The target is 2-amino-4-hydroxy-6-hydroxymethyldihydropteridine pyrophosphokinase from Gammaproteobacteria.

Target sequence: MNSSEAIPQRDRHLVIVSVGSNIDPETNLRKARHILDNEVELLGEATVIQTEPDGYQQQPDFLNGAYLLGTTLDYEDFNQYLKQVEKRLGRVKGPIKSGPRCIDLDIIIWDGNVVHSDYTDNKHYVIQPVDELIRNHSIRLCGQ

Starting minibinder, the first parent sequence: MKIELFLMDYPSGRYAIVLYWDPGDDPDDADQIAHKFPKDISDEELARRGAEALREVAEWLAQ

Backbone model:
């Protein structure tokens, strides 16, 4: 048995996840943070911003943020975990297998790699909170 | 293009929510537009506002 199991960075992925909500957004962001803090390694949290919608403009309040997380799951499994968190927070009335989401959680940075087009397409509601975490935690992006 | 309207009760109010996505895409990744109304809005008025929201989004997508 190897006693050097205290080398966690080789077993851990460093992930930045964007969060957004346009349904009870303050409450749902708080619930999402609580779930992630209890079930995943929460390493950092960006300032929450109120944003204008991209595209269709006649929408009410939209809040966006981001989390810096650690996980031992691979990308596919962690993405599925986040989808399950979304479903756990979802509330559906009527005969629906997929319905409105109370929270959106998207992987943006995976081990220093940009993996989501919202970042490369300069969507400010993703860029601002993600860049805050990158700066505050000295995260080095691959290929820069 | 697929478009669906949901009329939903949440703790802070009643909502009309429009989901839309391209047929080849995963509907779990649908875009979502939400309109919030007071809890005391009537079922009839909520439905009217929802139908209006659905029509507006459909017209926007057709541009």
């Amino acid at each position: 048995m190897n006693s050097s199991e205290a080398i966690p960075q080789r077993d851990r992925h460093l992930v930045i996840v964007s969060v957004g909500s346009n349904i009870d957004p303050e409450t749902n962001l708080r619930k999402a943070r609580h779930i992630l803090d209890n079930e995943v390694e929460l390493l950092g949290e960006a300032t929450v911003i109120q944003t204008e919608p991209d595209g269709y403009q006649q929408q009410p309040d939209f809040l966006n943020g981001a989390y810096l997380l650690g996980t031992t799951l691979d990308y596919e499994d962690f993405n599925q975990y986040l989808k399950q968190v979304e479903k756990r927070l979802g509330r559906v009335k009527g005969p629906i297998k997929s319905g409105p989401r109370c929270i959106d959680l998207d992987i943006i940075i995976w081990d220093g790699n940009v993996v989501h087009s919202d970042y490369t397409d300069n969507k400010h509601y993703v860029i601002q909170p993600v860049d805050e975490l990158i700066r505050n935690h000295s995260i080095r992006l691959c290929g820069q | 293009m697929k478009i669906e309207l949901f009329l939903m009760d949440y703790p802070s109010g009643r909502y009309a929510i429009v989901l839309y996505w391209d047929p080849g895409d995963d509907p779990d990744d649908a875009d979502q537009i939400a309109h919030k109304f007071p809890k005391d809005i009537s079922d009839e008025e909520l439905a009217r506002r929802g139908a209006e929201a659905l029509r507006e989004v459909a017209e926007w997508l057709a541009q």

All structures and binding outcomes here are computed predictions, and none has been measured.

Q: Does M8W+L19A leave the design binding better or worse than the parent sequence?

A: Better, by prediction. On the binder's first strand, M8 lies against target V92, whereas W8 reaches target S98, G99 and P100. On the second strand, A19 gives up leucine's contact with that same G99 and P100, so the large ring may fill space the smaller residue frees. Both mutations carry forward.

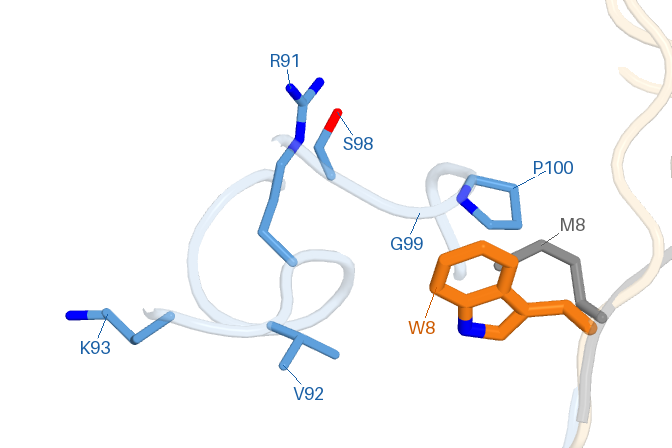
M8W near target V92, S98, G99 and P100, with the old side chain gray, the new one orange and target residues blue. The close-ups each come from a single predicted structure, whose polar contacts are dashed; the discussion ignores those that don't recur across predictions.

Q: What's the binding verdict on Y10R+Y15I+Q32R?

A: Unfavorable: predicted binding is far weaker. In the parent sequence, both tyrosines rest on target I23, while binder Y15 and Q32 hydrogen-bond to the target backbone at D24 and R101, respectively. The mutant cannot be placed reliably, so loss of those contacts is only a plausible explanation. The parent sequence stays.

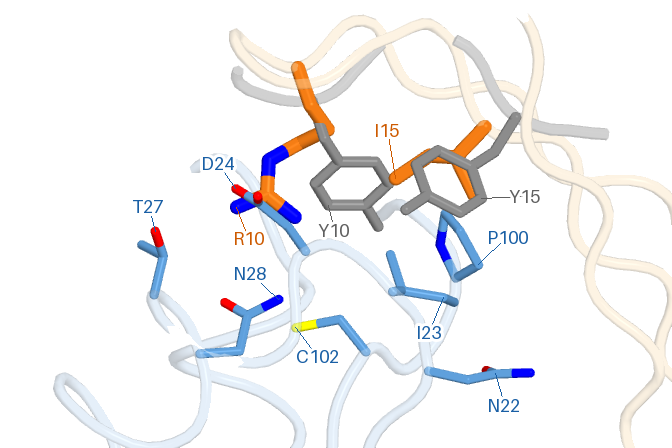
Y10R+Y15I laid onto the parent's pose, near target I23, D24 and C102.

Q: How would you characterise the impact of Y10M+E56A on the bound state?

A: The modelled bound state is destabilised. Binder M10 still meets target I23 and D24, but target C102 now touches binder W8 instead. Binder position 56, in the helix, only grazes the target before and after, which suggests the missing tyrosine ring matters more. Neither mutation is kept.

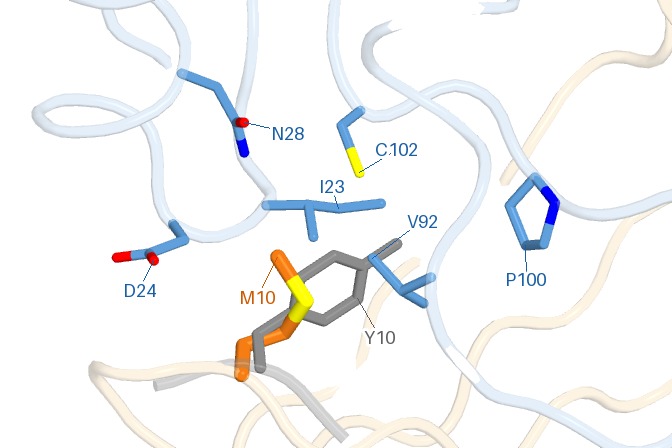
Y10M with target I23, D24 and C102.

Q: Tighter or looser binding after W8E+P11E+E56D+E59A?

A: Tighter, as predicted. Binder E8 keeps contact with target P100 and forms a salt bridge with target R91. In the binder's loop, E11 gains a backbone hydrogen bond to target D24, despite their like charges, and a hydrogen bond to target T27. The helix positions make little or no contact, so the new polar pairings are the likelier cause, though none is isolated. All four mutations join the parent sequence.

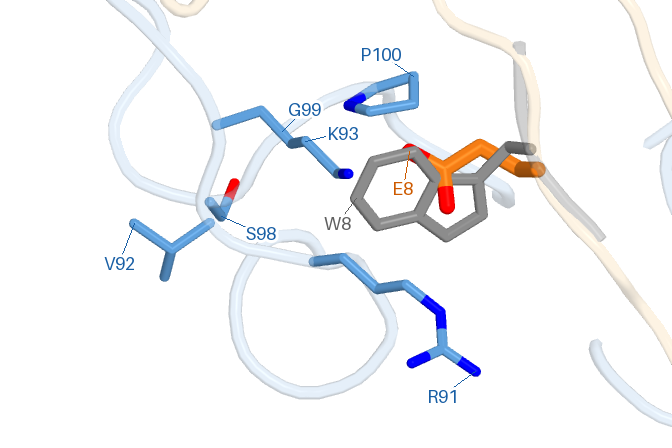
W8E with target R91, K93 and P100.

Q: Real talk, is F6D+P27E good or bad news for binding?

A: Bad news: predicted binding suffers. Binder F6 covers target G99 and P100, while D6 trades that packing for a salt bridge with target K93. Binder position 27 makes no lasting contact either way, but neighboring D28 loses bonds to target K87 and R101. An added charge pair apparently cannot repay these losses, and the mutant is dropped.

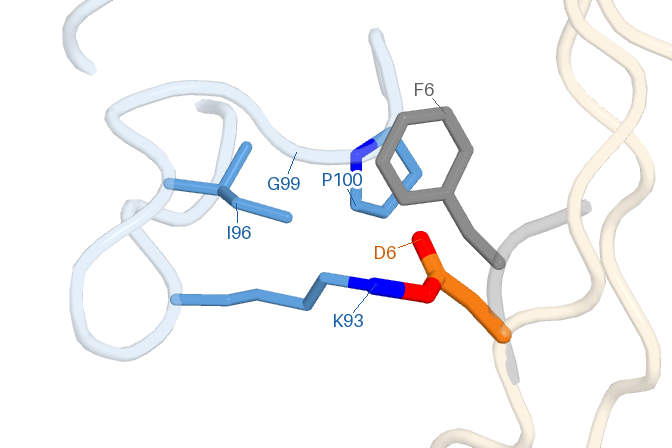
F6D with target K93, G99 and P100.

Q: Tell me whether K39P+D56P binds better or worse than the parent sequence.

A: Neither; predicted binding looks about equal. Binder loop position 39 has no steady partner on the target, and helix position 56 only brushes target Y56 as either aspartate or proline. There seems little interface to gain or lose here. The parent sequence is unchanged.

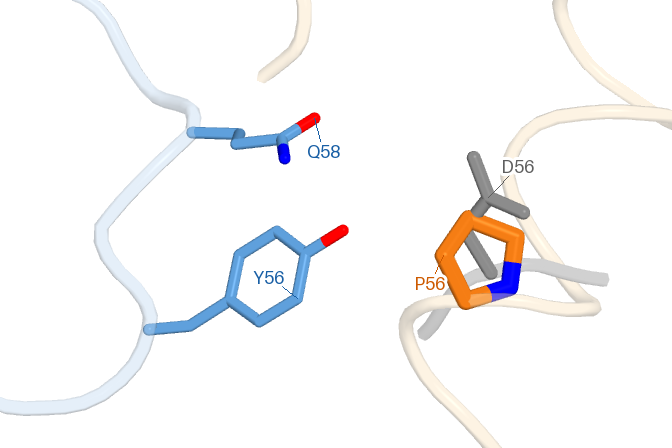
Binder D56P beside target Y56 and Q58.

Q: What's the binding verdict on Y10K+I17Y?

A: Unfavorable: computed binding is much weaker. Binder Y17 touches target I23 and P100 just as isoleucine does, but K10 holds only target I23, letting go of D24 and C102. A flexible, charged chain is probably a poor substitute for the broad ring, although extra bulk at position 17 could also cost something. Both mutations are discarded.

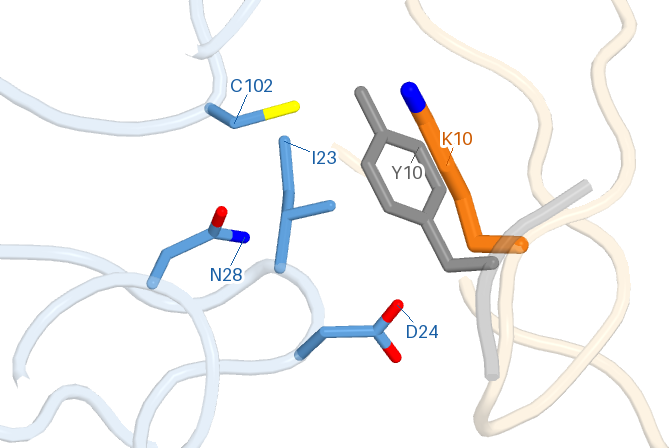
Y10K with target I23, D24 and C102.

Q: How does Y10H+E11K+I33N+D56Y affect the bound state?

A: The predicted bound state is greatly destabilised. Binder H10 loses target D24 and C102, and K11 loses the bond to target T27 while bringing positive charge near target R30. On the third strand, N33 gives up isoleucine's packing against target Y56 and Q59. The binder's own new Y56 finds no steady contact. Several losses may add together, and the parent sequence stands.

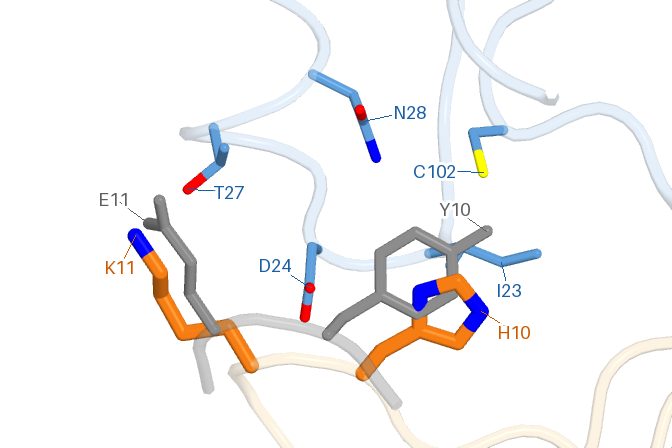
Y10H+E11K with target I23, D24, T27 and C102.

Q: Tighter or looser binding after E4T+E11P+P38D?

A: Far looser in the prediction, with no dependable bound arrangement. Of these binder residues, only E11 steadily engages the target in the parent sequence, and proline lacks the backbone NH that could bond to target D24. Yet earlier parents dock with P11, so the contacts do not fully explain so large a drop. Nothing carries forward.

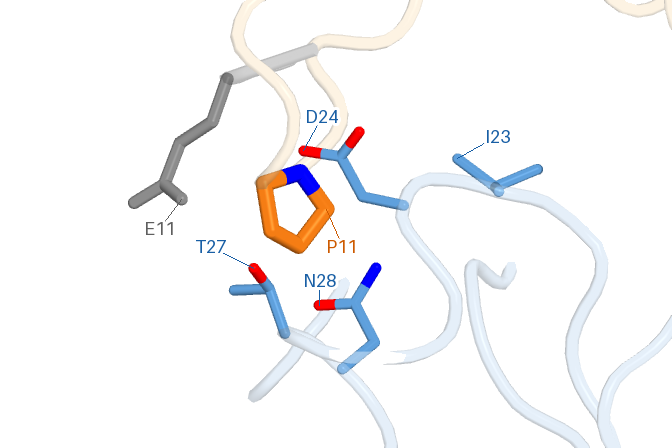
E11P laid onto the parent's pose, near target D24 and T27.

Q: Real talk, is K2I+I3L+W60Y good or bad news for binding?

A: Good news: predicted binding rises. In the binder's helix, Y60 preserves tryptophan's packing against target G55 and Y56 and adds a hydrogen bond to the Y56 backbone. Elsewhere, binder E4 pairs with target K97, and binder Y10 and H35 hydrogen-bond to target R91 and Y56, respectively. Binder positions 2 and 3 make no steady contact but may help indirectly. This mutant becomes the parent sequence.

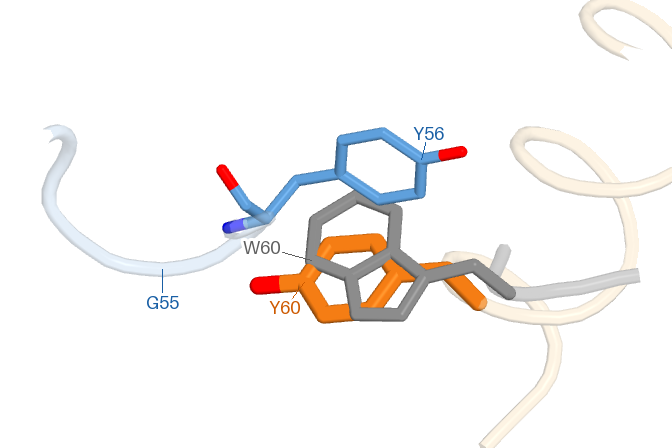
W60Y with target G55 and Y56.

Q: What's the binding verdict on E8Q+Y10P+G13K+Q32I?

A: Unfavorable: binding is expected to be far weaker. No trustworthy pose emerges, so any explanation rests on the parent's contacts. The mutations remove the charge that pairs with target R91 and K93, along with the ring lying against target I23, D24, R91 and C102. Proline may also distort the binder's first strand. The parent sequence remains.

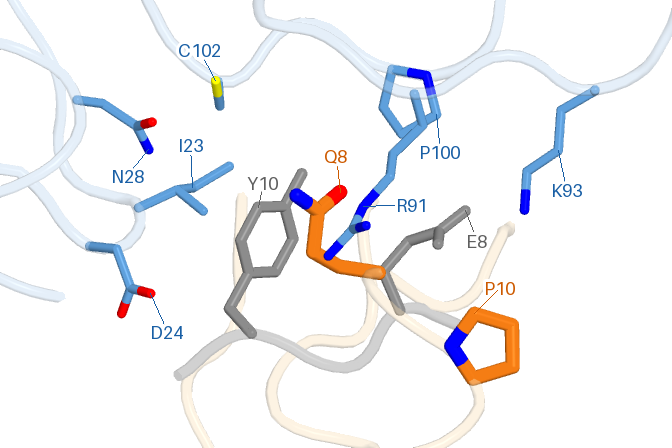
E8Q+Y10P laid onto the parent's pose, near target I23, R91, K93 and C102.

Q: How would you characterise the impact of E8Q+Y10R+I17M on the bound state?

A: The computed bound state is destabilised. Neutral binder Q8 still touches target P100 but loses the salt bridges to target R91 and K93, and binder R10 retains only target I23. Binder M17 keeps isoleucine's partners, which points toward the first-strand mutations as the cause. The mutant is set aside.

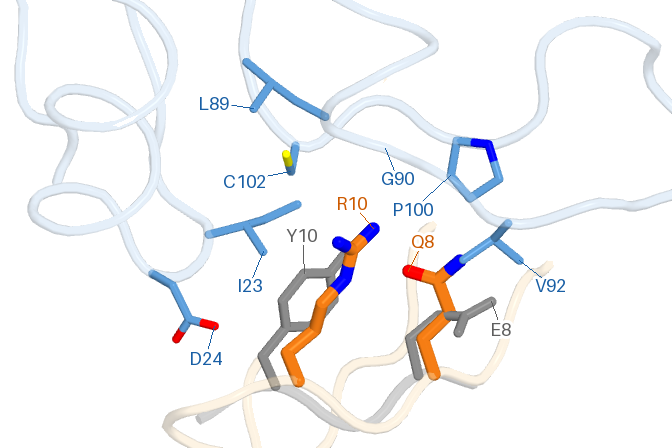
E8Q+Y10R with target I23, D24, P100 and C102.

Q: Tighter or looser binding after F6E+E8D+Y15H+Y60R?

A: Much looser, as modelled. Binder E6 loses target K93 and G99, while the shorter D8 pairs with target R91 but no longer reaches K93 or P100. Binder H15 and R60 lose the tyrosines' hydrogen bonds to the target backbone at D24 and Y56. Negative charge near the target's basic loop seems insufficient when shape and reach change too. None of these mutations is retained.

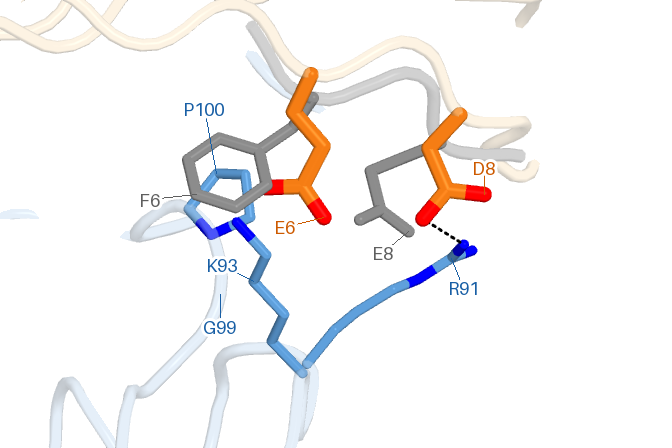
F6E+E8D with target R91, K93, G99 and P100.

Q: Frankly, is Y15M+V57D good or bad news for binding?

A: Bad news: predicted binding falls sharply. Binder M15 stays against target I23 but lacks a hydroxyl to bond with the target's D24 backbone, and binder Y10 loses its bond to target R91. Binder D57 gains a hydrogen bond to target Y56, though putting a charge against that ring may be costly. Either mutation could be responsible, and the parent sequence stays.

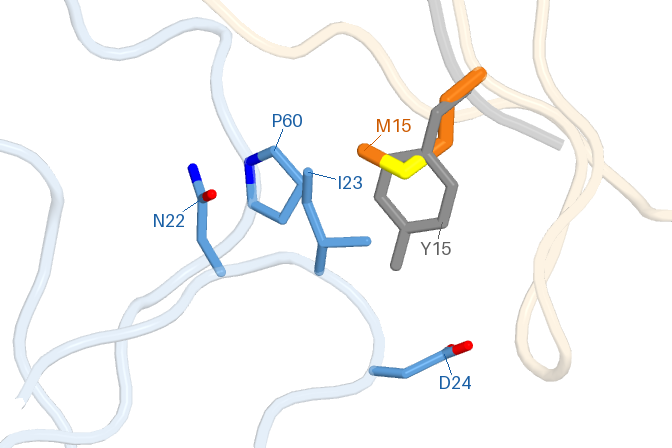
Y15M with target I23 and D24.

Q: Tell me whether E8Y+S12R+A34L binds better or worse than the parent sequence.

A: Far worse, by prediction. Binder Y8 touches target V92 and P100 but forfeits glutamate's salt bridges. Binder R12 keeps the backbone bond to target D24 and loses serine's side-chain bond. L34 adds contact with target N22 and P60, yet binder F6 and D9 lose contacts, suggesting that the added bulk disturbs the fit. The mutant is dropped.

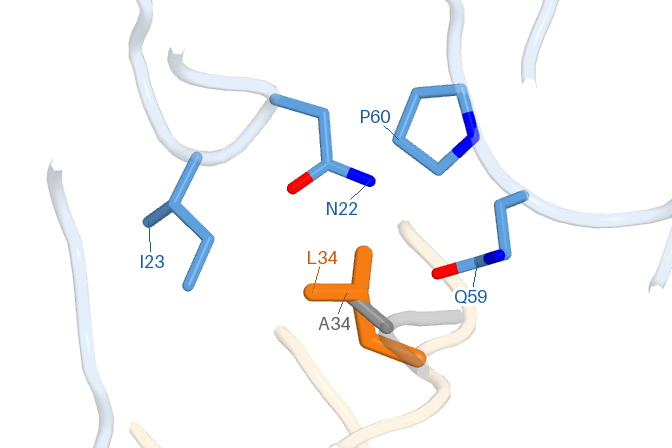
A34L with target N22, I23, Q59 and P60.

Q: What's the binding verdict on D9V+Y10N?

A: Unfavorable: modelled binding is much weaker. Binder V9 loses the backbone hydrogen bond to target R91, and the small N10 only skims target I23 and D24. Binder E8 also parts from target K93, and binder S12 loses its backbone bond to target D24, so this whole stretch appears to loosen. Neither mutation is kept.

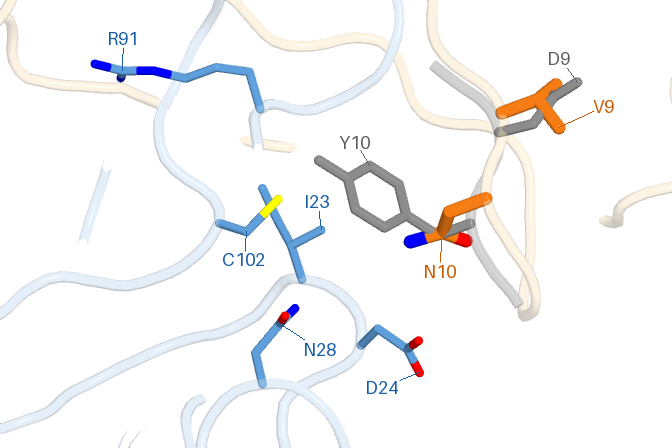
D9V+Y10N with target I23, D24, R91 and C102.

The best design overall is the parent sequence established by K2I+I3L+W60Y. Relative to the start it carries K2I+I3L+M8E+P11E+L19A+E56D+E59A+W60Y, and it is predicted to bind far better, with a confidently modelled interface.

Final sequence: MILELFLEDYESGRYAIVAYWDPGDDPDDADQIAHKFPKDISDEELARRGAEALRDVAAYLAQ

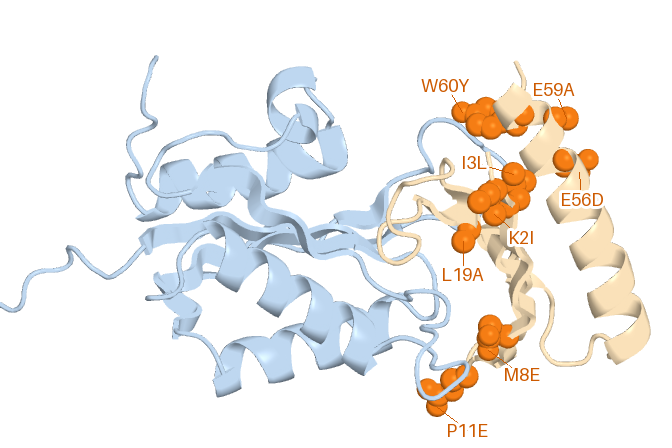
The whole final complex, with the target pale blue, the binder pale orange and side chains that differ from the start as orange spheres.

The predictions favor a binder that covers target I23 and P100 with aromatic and hydrophobic side chains: phenylalanine at binder position 6, tyrosines at 10 and 15, and isoleucine at 17. The tyrosines also hydrogen-bond to target R91 and D24. Every mutant replacing F6, Y10 or Y15 fares worse, although each carries other mutations too.

Around this core, they favor well-placed acidic and polar groups. Glutamate at binder position 8 reaches target R91 and K93, while binder E4, D28 and D29 pair with target K97, K87 and K83. Binder E11 and S12 hold target D24, and binder Q32 bonds to the backbone of target R101. Target Y56 is best served by nonpolar binder I33 and V57, together with H35 and Y60, which both pack and hydrogen-bond.

The predictions argue against trading the binder's interface rings for small, flexible or charged side chains, neutralising or shortening E8, and placing proline at position 10 or 11. A new salt bridge or extra bulk is no assurance of better predicted binding when existing packing and hydrogen bonds are lost along with it.